# Redesigning a minibinder for a protein-tyrosine-phosphatase

The target is a protein-tyrosine-phosphatase from Pseudomonadota.

Target sequence: MSFEKILVVCVGNICRSPIGEALLRKQHPNLIVKSAGLSALVGEGADEKAIQVMDEWHIDMRSHRAQQLTQELMQTFDLVLCMSKDQESWIKQNYSSQRGKVYRIGHWINENVADPYKLPIEKFYESRAVLSEAVESWKDKLA

Starting binder sequence: GLKGLSIEDLKKRLKEIGLDKKYEKEGYSEEKAEKLVEALKKLNIEITENNKDLVKEIIRIYAAQ

Every structure and binding outcome here is a computed prediction, not a measurement.

## Trial 1: E57K/Y62D

Q: Is E57K/Y62D a neutral change for predicted binding?

A: No, it's detrimental. Both replacements alter charge on the binder's helix 4, but neither this variant nor the starting design can be placed reliably on the target, so contacts cannot explain the loss. The starting design remains the parent sequence.

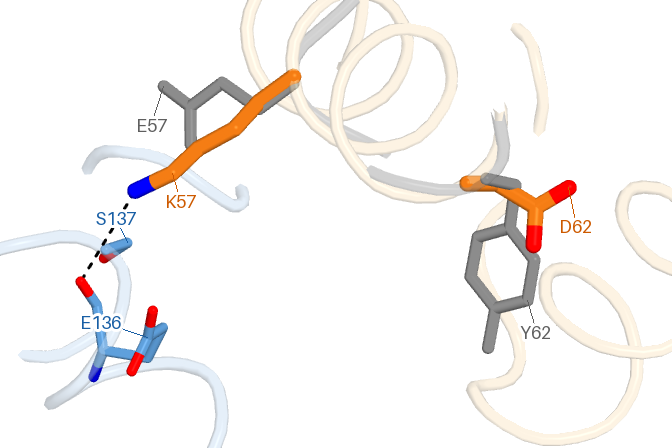
E57K/Y62D near target Glu136 and Ser137, with the old binder overlaid on the new pose, old side chains in gray, new ones in orange and target residues in blue. Each close-up shows one of several predicted models, with close polar atoms joined by dashes; the discussion ignores those that don't recur across predictions.

## Trial 2: D9E/I61S

Q: Does D9E/I61S reduce predicted binding?

A: Yes, it does. The binder gets a longer acid in helix 1 and a small, polar serine in helix 4. Its placement stays uncertain, leaving the cause unclear.

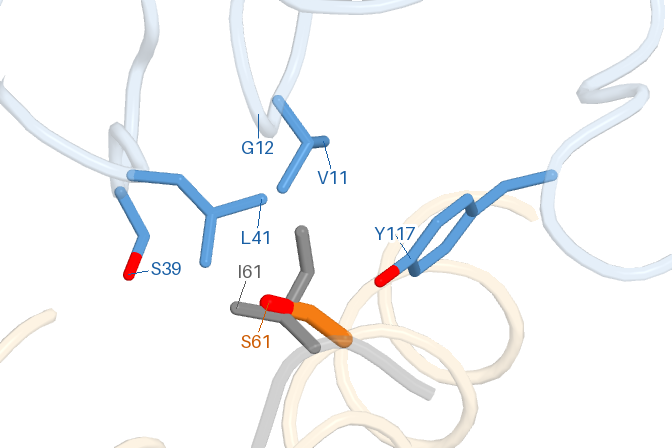
I61S with target Val11, Gly12, Ser39, Leu41 and Tyr117.

## Trial 3: E57Y/R60W/Y62S

Q: Does E57Y/R60W/Y62S improve modelled binding?

A: No, it makes it worse. Binder helix 4 trades charged side chains for aromatic ones and loses the ring of Tyr62, without settling into a dependable pose.

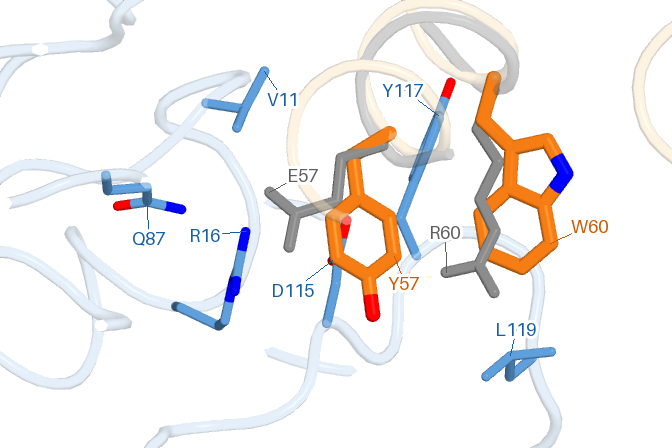
E57Y/R60W with target Val11, Arg16, Asp115 and Tyr117.

## Trial 4: L43E/I61E

Q: Would L43E/I61E be a step backward for this binder?

A: Yes, predicted binding worsens. Glutamates replace hydrophobic residues in binder helices 3 and 4, but there are no trustworthy contacts to show why that hurts.

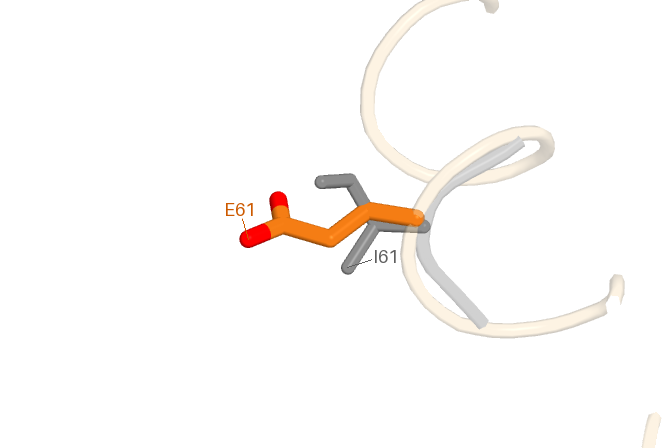
I61E, with the old binder overlaid on the new pose and no target residue near enough to draw.

## Trial 5: I45N/E57Y

Q: In the computational model, does I45N/E57Y tighten or loosen the complex?

A: It loosens it. A binder loop residue becomes polar and helix 4 loses a negative charge, while the binding site remains unresolved.

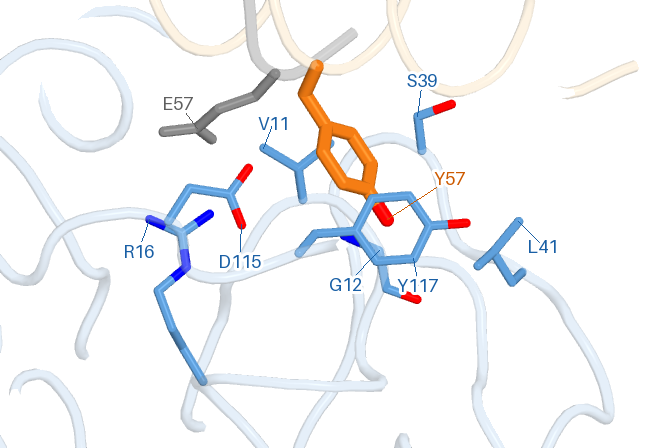
E57Y with target Val11, Arg16, Asp115 and Tyr117.

## Trial 6: N50Y/E57L

Q: Is N50Y/E57L neutral as far as computed binding goes?

A: No, it's harmful. An aromatic ring in a binder loop and a leucine in helix 4 add nonpolar surface, yet no convincing interface emerges.

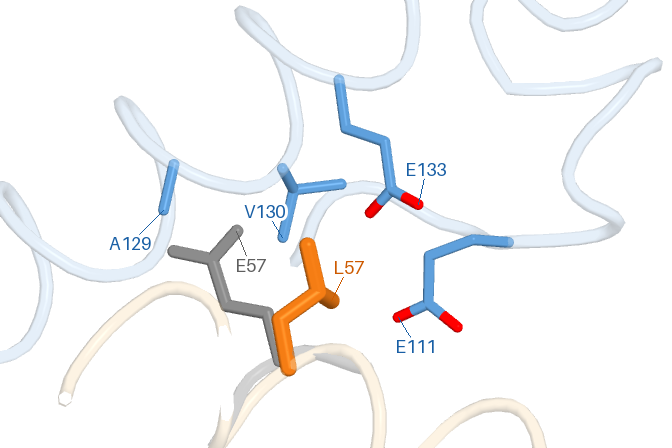
E57L near target Glu111, Ala129, Val130 and Glu133, with the old binder overlaid on the new pose.

## Trial 7: L43V/N44F

Q: Is L43V/N44F expected to reduce binding?

A: Yes. The binder has a shorter side chain in helix 3 and a bulky ring in the adjoining loop, but the docking is too uncertain to interpret. The parent sequence is still the starting design.

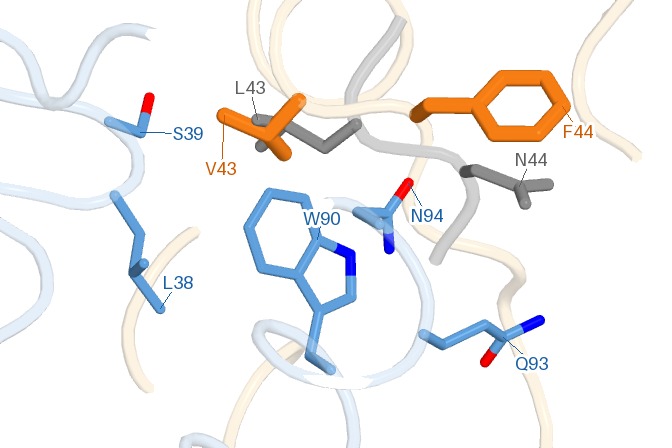
L43V/N44F with target Leu38, Ser39, Trp90, Gln93 and Asn94.

## Trial 8: L43R/L54I/I58V

Q: Does L43R/L54I/I58V improve predicted binding?

A: Yes, greatly. The binder now takes up a well-defined position. Its Arg43, in helix 3, rests against target Ser39 and Gln68 and hydrogen-bonds to the latter. In helix 4, Ile54 nestles against target Leu38, Asp86, Gln87 and Trp90, while Val58 just grazes target Val11 and Ser39.

Arginine plausibly suits the polar patch because it can donate hydrogen bonds, which leucine's side chain cannot. Isoleucine branches closer to the backbone than leucine and may fit better beside the tryptophan. The credit cannot be divided, and all three replacements enter the parent sequence.

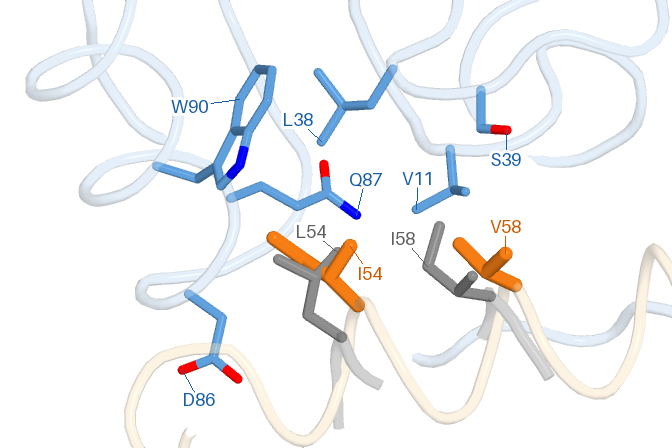
L54I/I58V with target Val11, Leu38, Ser39, Asp86, Gln87 and Trp90.

## Trial 9: R43F/I54L

Q: Would R43F/I54L set this binder back?

A: Yes, modelled binding worsens sharply, and the pose becomes unreliable again. Phenylalanine cannot reproduce the hydrogen bond from binder Arg43 to target Gln68, and leucine may fit less well than binder Ile54 against target Trp90. Either or both could be responsible.

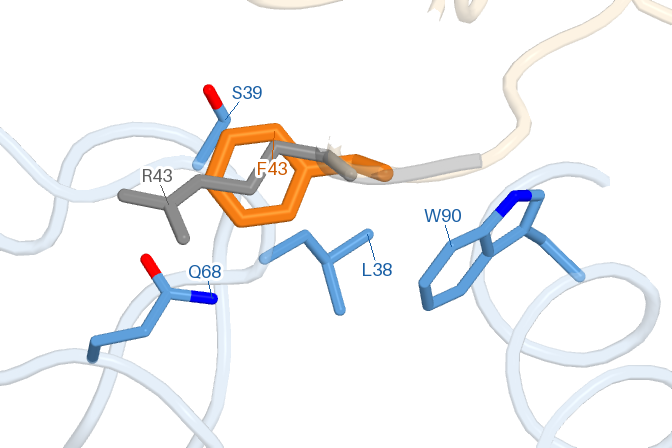
R43F with target Leu38, Ser39, Gln68 and Trp90.

## Trial 10: R43H/Q65V

Q: Does R43H/Q65V tighten or loosen the modelled complex?

A: It loosens it. Binder His43 keeps arginine's contacts with target Ser39 and Gln68 and hydrogen-bonds to both, and the backbone of binder Arg60 gains a hydrogen bond to target Lys118. At the binder's tail, however, Val65 loses the light touch that Gln65 has on target Leu41 and Glu44. These contacts do not clearly explain the decline.

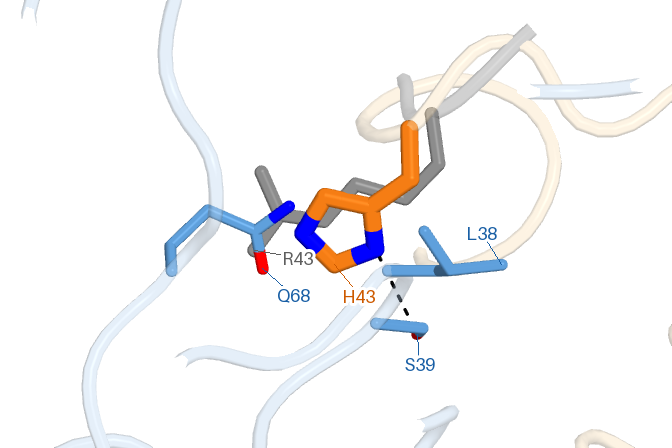
R43H with target Leu38, Ser39 and Gln68.

## Trial 11: I54L/I61T

Q: Is I54L/I61T a neutral change for predicted binding?

A: No, it's severely detrimental. In the parent sequence, Ile54 lies against the target's Trp90 patch and Ile61 against target Val11, Leu41 and Tyr117. The variant has no dependable placement. Leu54 again accompanies a large loss, suggesting that shape matters there, though Thr61 may share the blame.

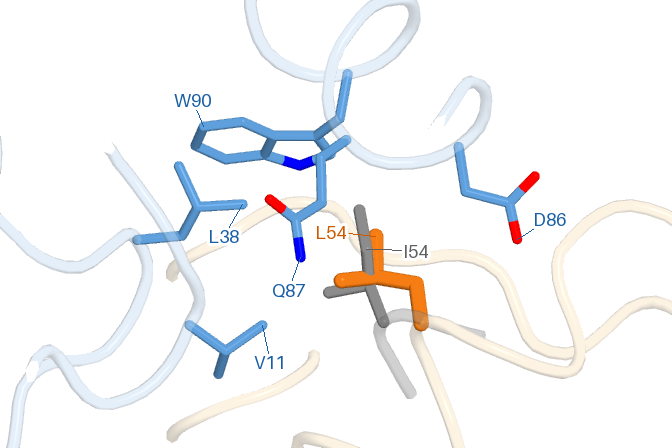
I54L with target Val11, Leu38, Asp86, Gln87 and Trp90.

## Trial 12: E57D/V58I/R60E

Q: Does E57D/V58I/R60E reduce computed binding?

A: Yes, by a wide margin. The parent sequence has salt bridges from binder Glu57 to target Arg16 and from binder Arg60 to target Asp115, whereas the variant cannot be docked with confidence. The shorter Asp57 may fall short of its partner, and Glu60 would put an acid opposite an acid. The larger Ile58 could also contribute.

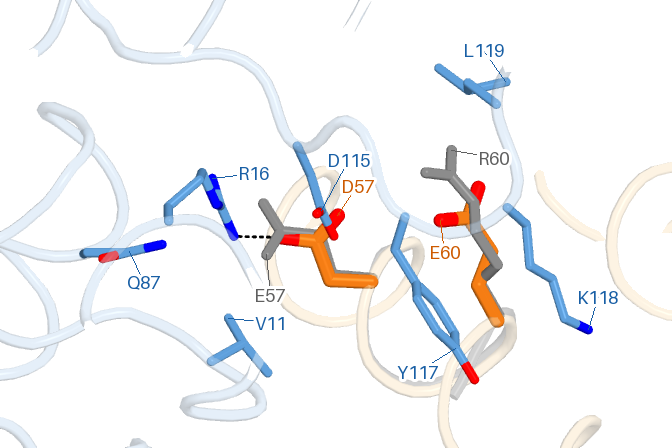
E57D/R60E with target Val11, Arg16, Asp115, Tyr117 and Lys118.

## Trial 13: D9E/K22F

Q: Is D9E/K22F predicted to improve binding?

A: Yes. Binder positions 9 and 22, in helices 1 and 2, make no lasting contact with the target before or after, so contacts do not explain the gain. An effect on the binder's fold or overall charge is possible. Both replacements join the parent sequence.

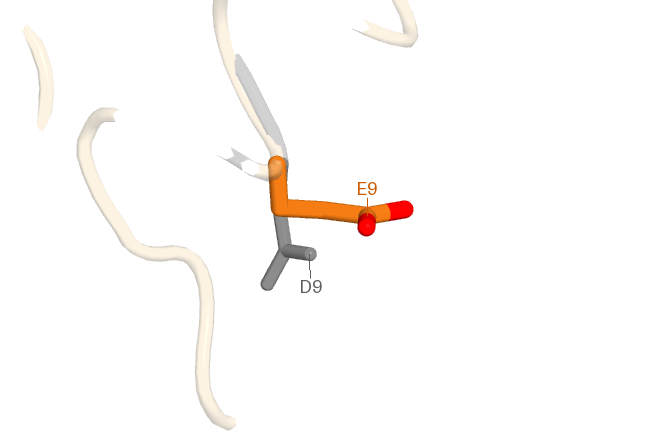
D9E, with no target residue near enough to draw.

## Trial 14: A39L/I61N

Q: Would A39L/I61N be a step backward for this binder?

A: No, it's a large step forward in predicted binding. In helix 3, binder Leu39 brushes target Ser39, where alanine makes no consistent contact. Binder Asn61 lies against target Leu41 and Tyr117, as isoleucine does. Nearby, binder Gln65 now settles onto target Leu41 and hydrogen-bonds to target Glu44.

Better seating of the binder's tail may explain some of the gain, although neither replacement is tested alone. Both are carried into the parent sequence.

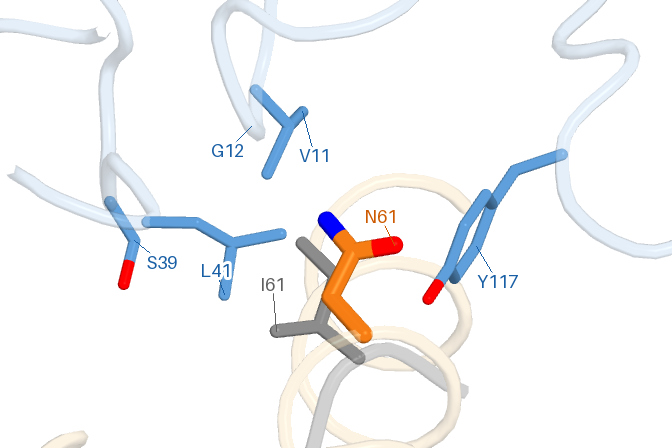
I61N with target Val11, Gly12, Ser39, Leu41 and Tyr117.

## Trial 15: N50R/R60V/N61M

Q: In the model, does N50R/R60V/N61M tighten or loosen the complex?

A: It loosens it greatly. Binder Val60 still meets target Tyr117 and Lys118 but gives up the salt bridge to target Asp115. Binder Gln65 also loses its hold on target Leu41 and Glu44, while position 50 remains peripheral.

There are gains: binder Met61 extends to target Val11 and Gly12, and binder Tyr62 contacts target Leu41 and hydrogen-bonds to the target backbone at Ser39 and Ala40. The lost interactions appear to matter more.

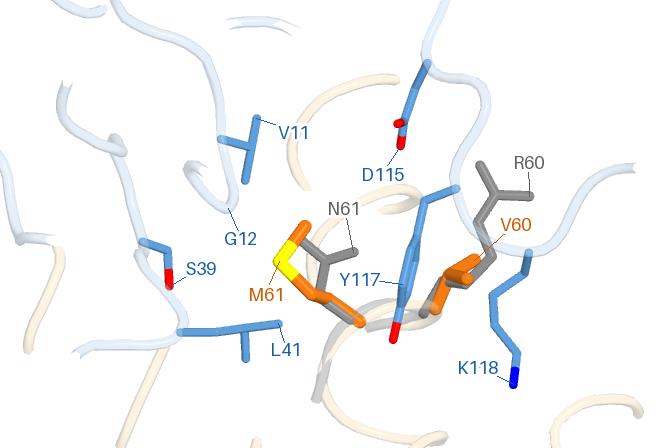
R60V/N61M with target Val11, Gly12, Leu41, Asp115, Tyr117 and Lys118.

## Trial 16: N50E/I54L/N61F

Q: Is N50E/I54L/N61F neutral for modelled binding?

A: No, it's strongly detrimental. Binder Phe61 keeps target Tyr117 but leaves Leu41 for Val11, Gly12, Ile14 and Asp115. Binder Leu54 retains target Trp90 but loses Gln87, and binder Glu50 brings a negative charge near target Asp86.

New hydrogen bonds form with target Asp86, Gln87 and Trp90, yet binder Arg43 comes off target Ser39 and binder Gln65 loses its hydrogen bond to target Glu44. Together, the replacements seem to shift the binder into a poorer fit.

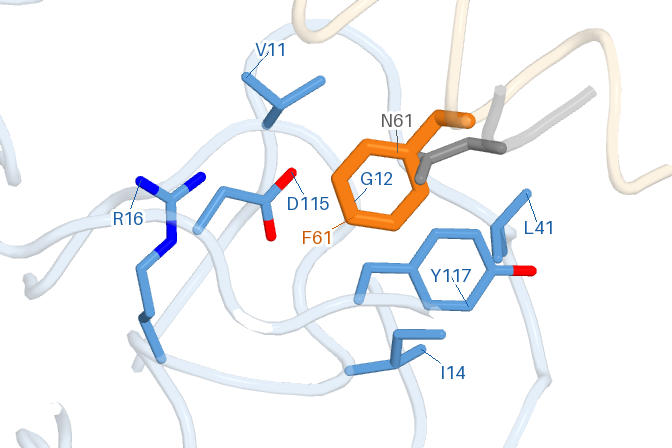
N61F with target Val11, Gly12, Ile14, Leu41, Asp115 and Tyr117.

## Trial 17: E57Q/R60T/A64I

Q: Does E57Q/R60T/A64I reduce predicted binding?

A: Yes, it does. Binder Gln57 turns the salt bridge with target Arg16 into a hydrogen bond, and binder Thr60 loses the bridge to target Asp115, though both keep their packing. Binder Ile64 leans on target Lys118 where alanine meets Tyr117.

A new salt bridge from binder Glu26 to target Lys118 apparently does not compensate, nor does removing the like-charge pairing of binder Glu57 with target Asp115. The parent sequence stands.

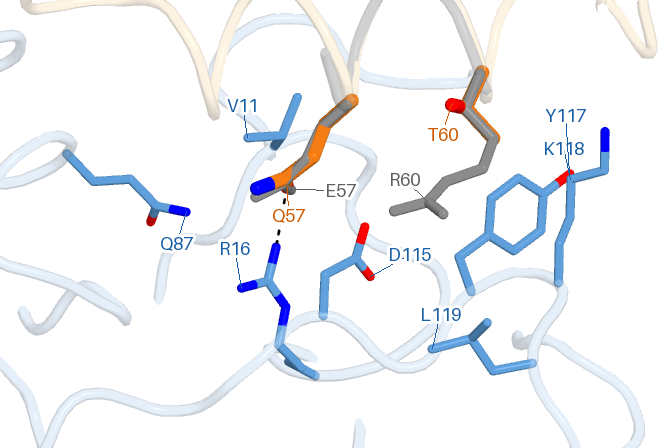
E57Q/R60T with target Val11, Arg16, Asp115, Tyr117 and Lys118.

## The resulting design

The best design comes from trial 14 and carries D9E/K22F/A39L/L43R/L54I/I58V/I61N. It has a confidently modelled interface and is predicted to bind far better than the start.

Final sequence: GLKGLSIEELKKRLKEIGLDKFYEKEGYSEEKAEKLVELLKKRNIEITENNKDIVKEVIRNYAAQ

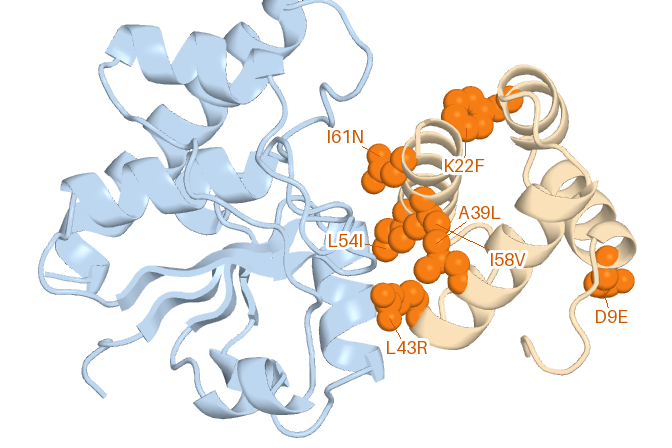
The whole final complex, with the target in pale blue, the binder in pale orange and side chains that differ from the start as orange spheres.

## What this target wants from a binder

The predictions favor complementary charges on binder helix 4: Glu57 facing target Arg16, and Arg60 facing target Asp115. On the same helix they favor isoleucine at 54, against target Gln87 and Trp90, and compact residues near target Tyr117, namely Asn61 and Ala64. Just beyond it, Gln65 offers a polar amide to target Glu44 while resting on target Leu41.

On binder helix 3, the favored residue at 43 is arginine, a long hydrogen-bond donor that reaches target Gln68. In the following loop, binder Asn44 hydrogen-bonds to target Asn94 and, through its backbone, to target Trp90, which also meets the hydrophobic binder Ile45. Binder Glu9, Phe22 and Leu39 accompany predicted gains despite little or no target contact.

The predictions disfavor removing or reversing the charges at binder positions 57 and 60, returning to leucine at 54, or putting a ring at 43. They also disfavor variants with methionine or phenylalanine at 61, even though these reach more of the target. Because every trial combines replacements, each single-position preference is an inference, best supported where it recurs, as with Ile54 and the salt bridges.